# Fitting a minibinder to a TetR/AcrR family regulator

A tryptophan stands out in this mostly helical binding site, with a histidine close by and a run of small and aliphatic side chains leading toward a pair of arginines. The target is a TetR/AcrR family transcriptional regulator C-terminal domain-containing protein from Streptomyces sp. TRM68367, and the binder has 93 residues. All structures here are modeled, and every verdict on binding is a prediction drawn from the modeled interface.

Target sequence: MRRLAERLGTGSTTLYWHVKTKDDVLDLALDAIFHDVPVPRGGGDWCRDVTALLTGWRAALLAHPWSAALLSRPMLGPNVLARSEFLYATLRAAGITGPHLTAAAYGLSNYVIGSALMQATWQPGDDDAAQRAAQEHVQAGADRYPTLAAHGPFTGGDWDTTFTLGLTYLLDGILANAVG

Starting binder: EEPIIRIVIYLLDEFQKIRRTSRNREEIREALEKMVRSVRKEGRKNGLSEEEVRELIEFVFDLYISGIGDEDSVKARRVKEVLKEVLDSPEDQ

Modelled complex:
């Protein structure tokens, strides 16, 4: 009873569903899944290193589909910080400074989290029923939404290809604007 | 690596899997029985009593449901009911 709360480091009482206690357990679990995200060796092409880190980050989130929806929380655990440090250090070593560094790091991080969240929302596991229903709904409104009906997100696209292309667009934009 | 946090991650993964894939009460029960058996075994390895294992499983279920905002769904209620039945059943020793 009280022993379980103590082992989790959340304090003493029988109130394990106390909001603070739930947040602490979530933070520990979220940080622990980042242990599986490989940190590149560094010292090579910074675009390749960032791609490798973020691809691994995405893979960890998709392996635990419950996780992406919960990353609106401040994340200060050692596994998250080690990966964030690598990202910031790699961007800084590439010559990205000041507000450009913040924008690049946030843009890349938010892209990974948002991409994983959308995939987990619309295609949890094998279940594409929500995605198919959305496609049917958009097709029924094709007169009003002809571009979405023809080219929209529910036309059976490849999640991996879309992620890789979007990441390339971000990296190209950072390259174009990072050098003074 | 904290052993209890590994059990928490396992439970979150299993609840997500059951939520997504189980089609009826019998599939839910079979999956939950397997999950509970595994967690009881792992809990004993880590010095948790059967009561503490039950508390952990129930806590993580509530954590999962509130985290995905699914507290009121018919399926979430069904999973909760079957989970209580499985947890109340004597484990064959």
């Amino acid at each position: 009873m009280r022993r379980l709360a103590e082992r989790l480091g959340t304090g003493s009482t029988t109130l394990y569903w106390h909001v603070k206690t739930k947040d602490d357990v979530l933070d520990l679990a979220l940080d622990a899944i980042f242990h599986d995200v490989p940190v590149p060796r560094g010292g090579g092409d910074w675009c390749r290193d960032v791609t490798a880190l973020l691809t691994g980050w995405r893979a960890a989130l998709l392996a635990h589909p419950w996780s992406a929806a919960l990353l609106s929380r401040p994340m200060l655990g050692p596994n998250v910080l080690a990966r964030s440090e690598f990202l910031y250090a790699t961007l800084r070593a590439a010559g990205i400074t000041g507000p450009h560094l913040t924008a690049a790091a946030y843009g890349l991080s938010n892209y990974v989290i948002g991409s994983a969240l959308m995939q987990a929302t619309w295609q949890p596991g094998d279940d594409d029923a929500a995605q198919r229903a959305a496609q049917e709904h958009v097709q029924a409104g094709a007169d009003r939404y002809p571009t979405l009906a023809a080219h929209g997100p529910f036309t059976g696209g490849d999640w991996d290809t879309t992620f890789t292309l979007g990441l390339t667009y971000l990296l190209d934009g950072i390259l174009a604007n990072a050098v003074g | 690596e904290e052993p209890i946090i590994r059990i928490v991650i396992y439970l979150l993964d299993e609840f997500q899997k059951i939520r997504r894939t189980s089609r009826n009460r019998e599939e839910i029960r079979e999956a939950l029985e397997k999950m509970v058996r595994s967690v009881r075994k792992e809990g004993r390895k880590n010095g948790l009593s059967e009561e503490e294992v039950r508390e952990l499983i129930e806590f993580v279920f509530d954590l999962y449901i509130s985290g995905i905002g699914d507290e009121d769904s018919v399926k979430a209620r069904r999973v909760k009911e079957v989970l209580k039945e499985v947890l109340d059943s004597p484990e064959d020793q």

Each step changes the baseline, the best design so far. All changes are in the binder.

## Step 1: V8I+D13E+E52Q

In helix 1, V8 rests on target V25, and D13 hydrogen-bonds to target H64 and W66. E52, in helix 3, grazes target R3 and L4. The combination is predicted to impair binding severely and is dropped. No reliable pose emerges, so the cause is uncertain, though the larger side chains at 8 and 13 may not fit.

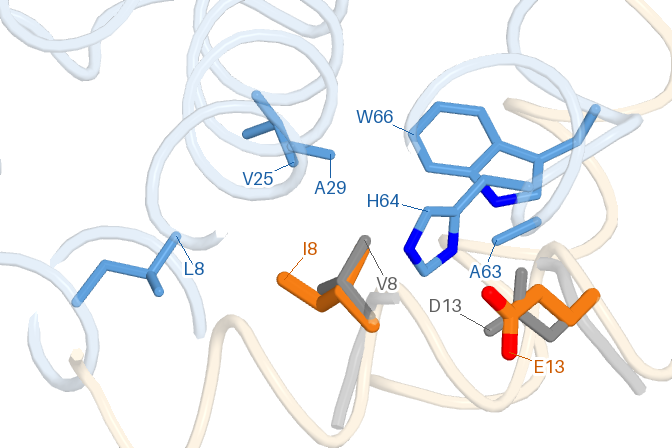
D13E and V8I near target V25, H64 and W66, with old side chains gray, new ones orange and target residues blue. Throughout, dashed lines are the polar contacts of just the one model drawn; the text goes by what most predictions agree on, which may be fewer bonds.

## Step 2: Q16M+R20K+D62G

Binder Q16 lies against target P65, R20 hydrogen-bonds to the backbone of target P124, and D62 brushes target K22. Predicted binding hardly changes, and the baseline stands. M16 keeps the proline contact, while K20 loses the hydrogen bond and G62 has no steady partner. Either those contacts are dispensable or new ones compensate, such as a salt bridge from binder E52 to target R3.

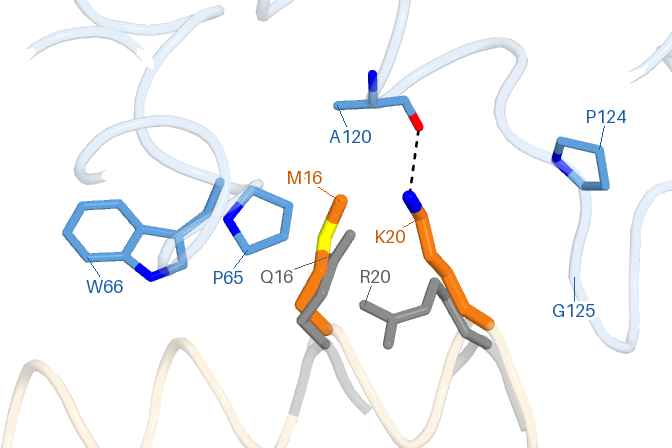
R20K and Q16M beside target P65, W66 and P124.

## Step 3: L12K+E58Y+F59W

Binder L12 sits against target W66, F59 covers target K22 and V25, and E58 has no steady contact. These changes are predicted to weaken binding greatly and are discarded. K12 still meets the tryptophan, W59 reaches additionally to target M1 and L4, and Y58 stays free. Placing a charge at a hydrophobic contact may be costly, although the bulkier W59 could also contribute.

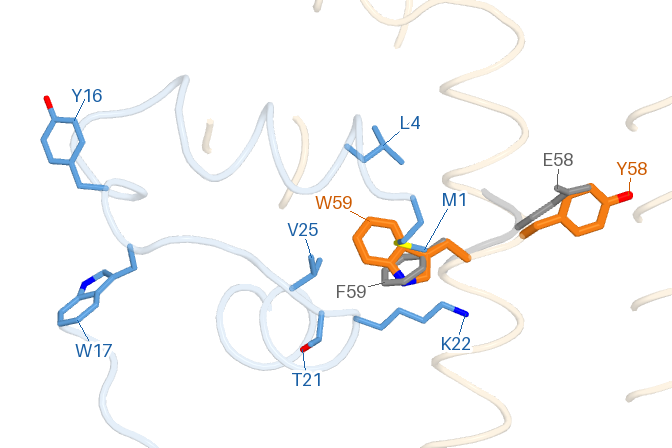
F59W and E58Y with target M1, L4, K22 and V25.

## Step 4: I4V+E55K+E58I

Binder I4 touches target R7 and L8, E55 skims target M1 and L4, and E58 is unengaged. The set is predicted to impair binding and is not kept. The binder shifts, none of the new residues holds a contact, and binder L48 and L56 leave target R7 and L4. K55 may be unwelcome near the target's arginines, but no change is isolated.

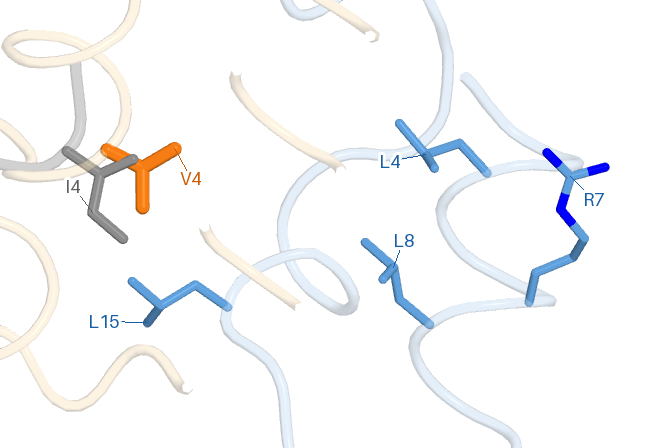
I4V near target L4, R7 and L8.

## Step 5: E58Q

Binder E58, in helix 3, has no lasting partner. Removing its charge leaves predicted binding about the same, so the baseline remains. Q58 is equally unengaged, suggesting that this charge matters little.

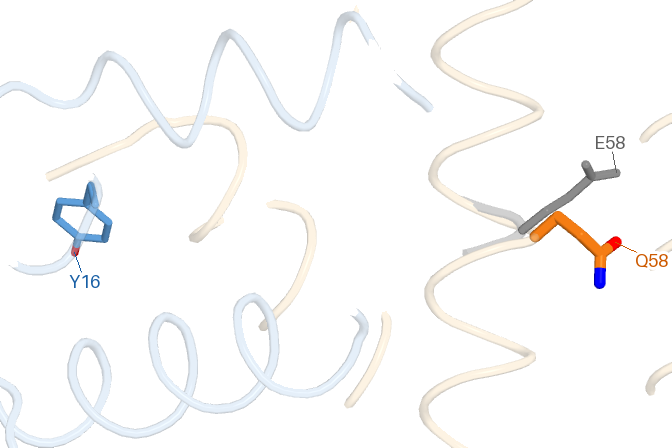
E58Q with target Y16.

## Step 6: I9F+G47D+D62Q

Binder I9 nestles among target A29, A32, I33 and W66. Loop residue G47 and helix 3 residue D62 lightly touch target R7 and K22, respectively. Together the changes are predicted to weaken binding sharply, and they are rejected. The model finds no dependable pose. Phenylalanine may overfill the space at 9, or the loop may need its flexible glycine.

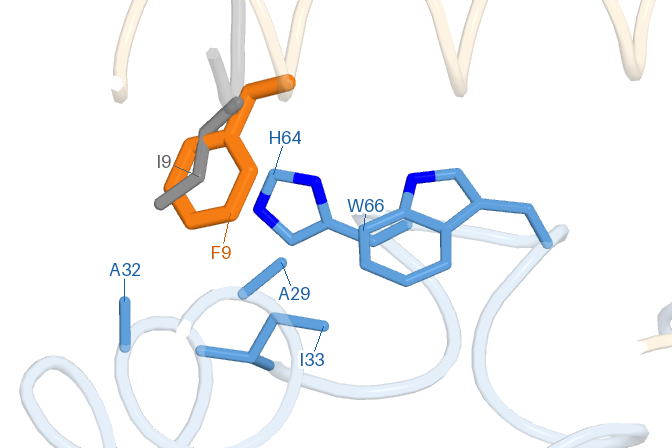
I9F among target A29, A32, I33 and W66.

## Step 7: E1S

The binder's first residue, E1, makes no steady contact. Serine is predicted to improve binding, and this design becomes the baseline. S1 only grazes target A32, which does little to explain the gain.

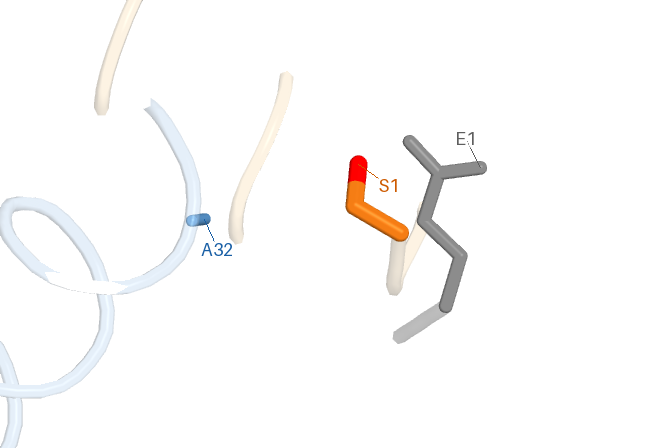
E1S beside target A32.

## Step 8: I4V+I9V+G67N

In this baseline, binder I4 meets target L8, I9 meets target A29, I33 and W66, and G67 in helix 3 just reaches target L70. The changes are predicted to strengthen binding, and all are carried forward. V4 contacts target R7 and L8, V9 retains A29, and N67 settles against L26. Binder L63 and I68 also gain target V25 and A69, respectively.

Smaller side chains on helix 1 may let helix 3 seat more closely, though the credit belongs to the set. I4V also appears in step 4, so it is not necessarily harmful in itself.

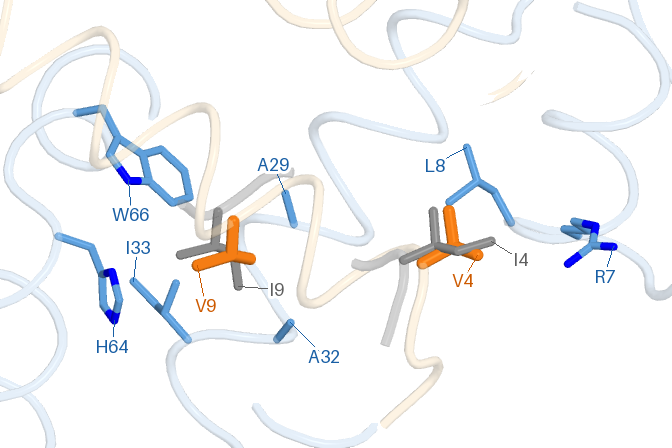
I9V and I4V with target R7, L8, A29, I33 and W66.

## Step 9: L48M+F59L+V74A

Binder L48 leans on target R7, F59 spans target M1, T21, K22 and V25, and V74 in helix 4 has no steady contact. The prediction is essentially unchanged, and the baseline holds. M48 preserves the arginine contact, L59 keeps only target K22, and A74 remains free. An aromatic ring at 59 therefore seems optional in this combination.

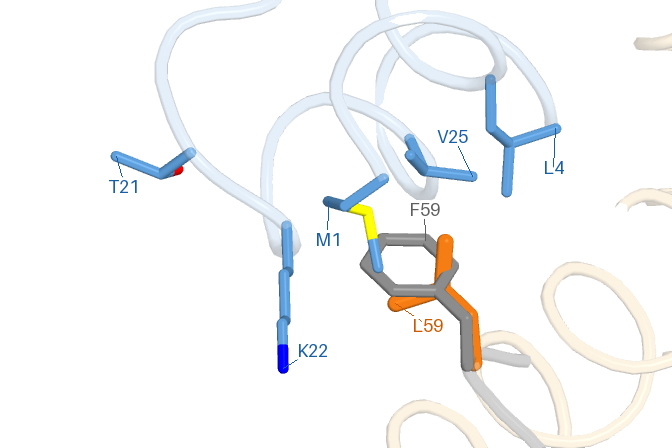
F59L near target M1, T21, K22 and V25.

## Step 10: D92A

D92 lies in the binder's tail, away from the target. Alanine has no appreciable effect on predicted binding and is not adopted. It makes no contact either, as expected of a remote position.

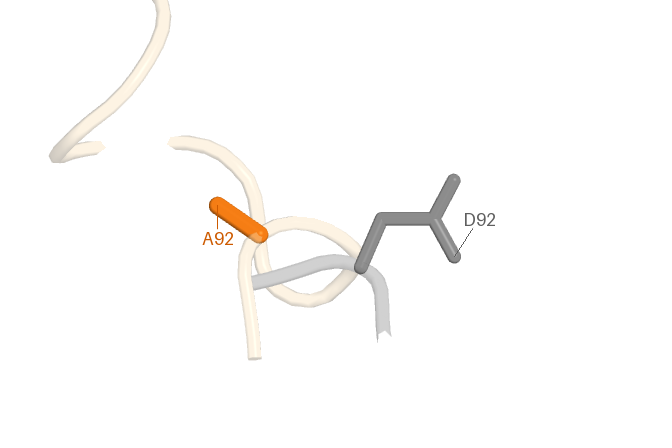
D92A, with no target residue close enough to be drawn.

## Step 11: S1L+L12K+E52A

Binder S1 has no steady partner in this baseline, L12 rests on target W66, and E52 forms a salt bridge with target R3. A large impairment of binding is predicted, and the set is abandoned. L1 touches target A32, K12 stays on W66, and A52 meets R7. The pose moves, and binder N46 loses its backbone hydrogen bond to target R7. L12K recurs from step 3, strengthening the suspicion that charge is unwelcome beside the tryptophan.

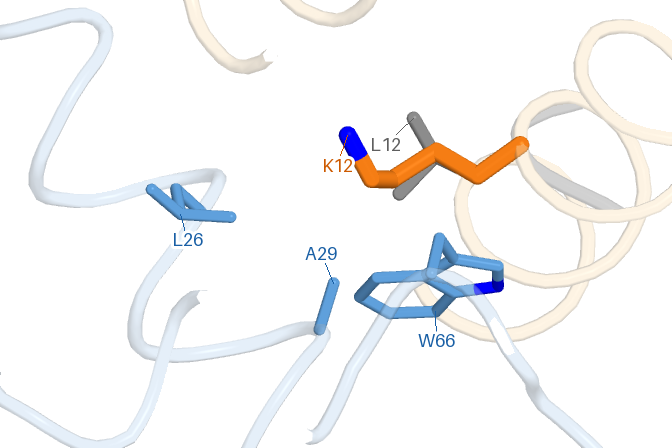
L12K with target L26, A29 and W66.

## Step 12: T21Y

Binder T21, in helix 1, has no regular contact. With tyrosine, predicted binding stays level and the baseline is retained. Y21 hydrogen-bonds to the backbone of target P124 and G125, but bonds at this edge may merely replace bonds to water.

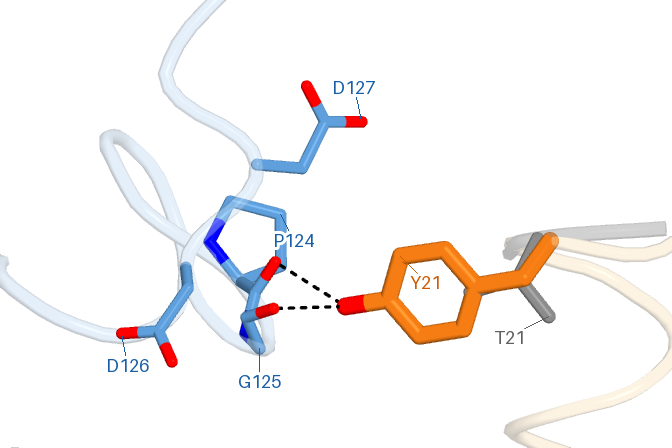
T21Y beside target P124 and G125.

## Step 13: E55F

Binder E55 now hydrogen-bonds to the backbone of target M1. Phenylalanine is predicted neither to strengthen nor to weaken binding appreciably, and is not kept. F55 lies against target M1, L4 and W17, so hydrophobic contact may offset the lost bond.

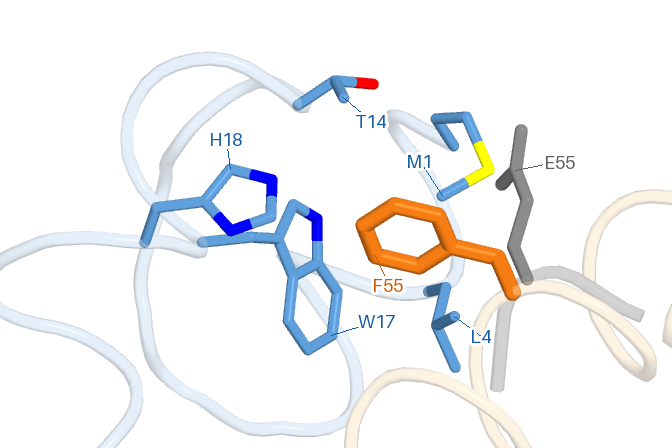
E55F with target M1, L4 and W17.

## Step 14: E52Q

Binder E52 pairs with target R3. Its neutral counterpart gives much the same predicted binding, leaving the baseline in place. Q52 touches target T13 instead, the pose shifts, and binder N46 loses its bond to target R7. Both that bond and the salt bridge appear dispensable, which directs suspicion toward the other changes in steps 1 and 11.

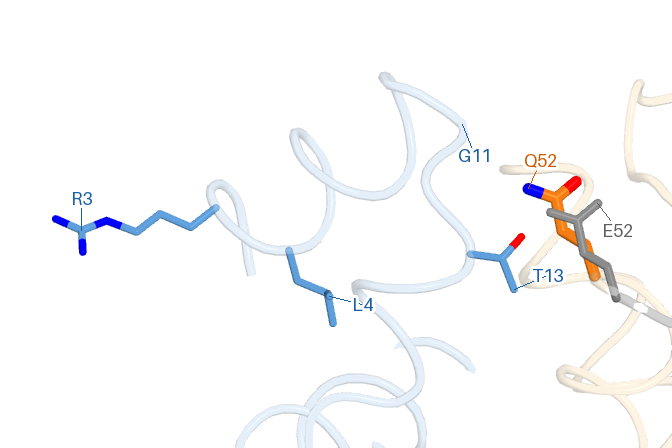
E52Q near target R3, L4 and T13.

## Step 15: D13E+L48V+N67S

Binder D13 hydrogen-bonds to target H64 and W66, L48 contacts target R7, and N67 contacts target L26. The changes are predicted to weaken binding substantially and are dropped. E13 keeps the histidine bond but only rests against the tryptophan. V48 and S67 make glancing contacts, and binder I68 loses target W66, A69 and L70. Since D13E also appears in step 1, aspartate's shorter reach may matter, though it is never tested alone.

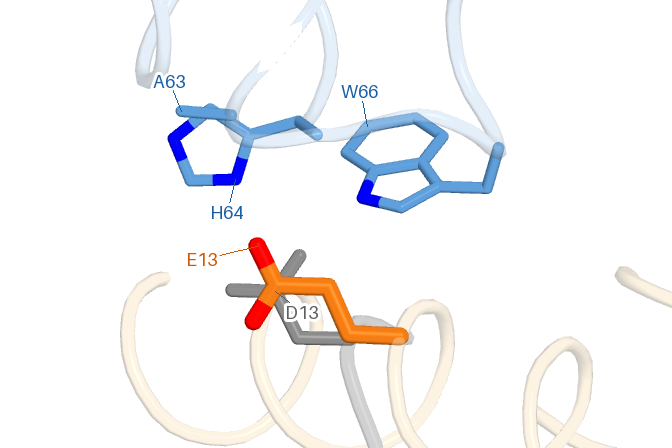
D13E beside target A63, H64 and W66.

## The resulting design

The best design comes from step 8 and carries E1S+I4V+I9V+G67N. Its modeled interface is confident, and it is predicted to bind far better than the start.

Final binder: SEPVIRIVVYLLDEFQKIRRTSRNREEIREALEKMVRSVRKEGRKNGLSEEEVRELIEFVFDLYISNIGDEDSVKARRVKEVLKEVLDSPEDQ

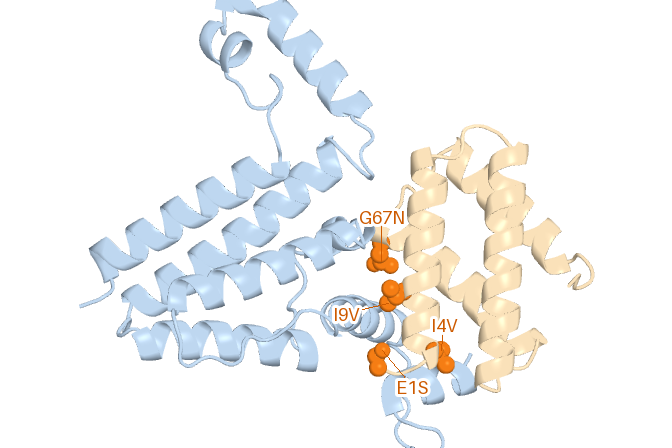
The final complex, with the target pale blue, the binder pale orange and side chains that differ from the start as orange spheres.

## What the target wants

The predictions favor surrounding target W66 with hydrophobic binder residues L12 and I68, while D13 hydrogen-bonds to it and to target H64. Compact aliphatic residues at binder positions 4, 5, 8 and 9 suit the surface formed by target L8, V25, L28 and A29. On helix 3, F59, L63 and N67 cover the patch around target K22, V25 and L26. Serine is preferred to glutamate at binder position 1.

Lysine at binder position 12, glutamate at 13 and added bulk at 8 or 9 are best avoided, although each is implicated only alongside other changes. Peripheral polar contacts from binder positions 20, 21, 52 and 55 can come or go with little predicted effect.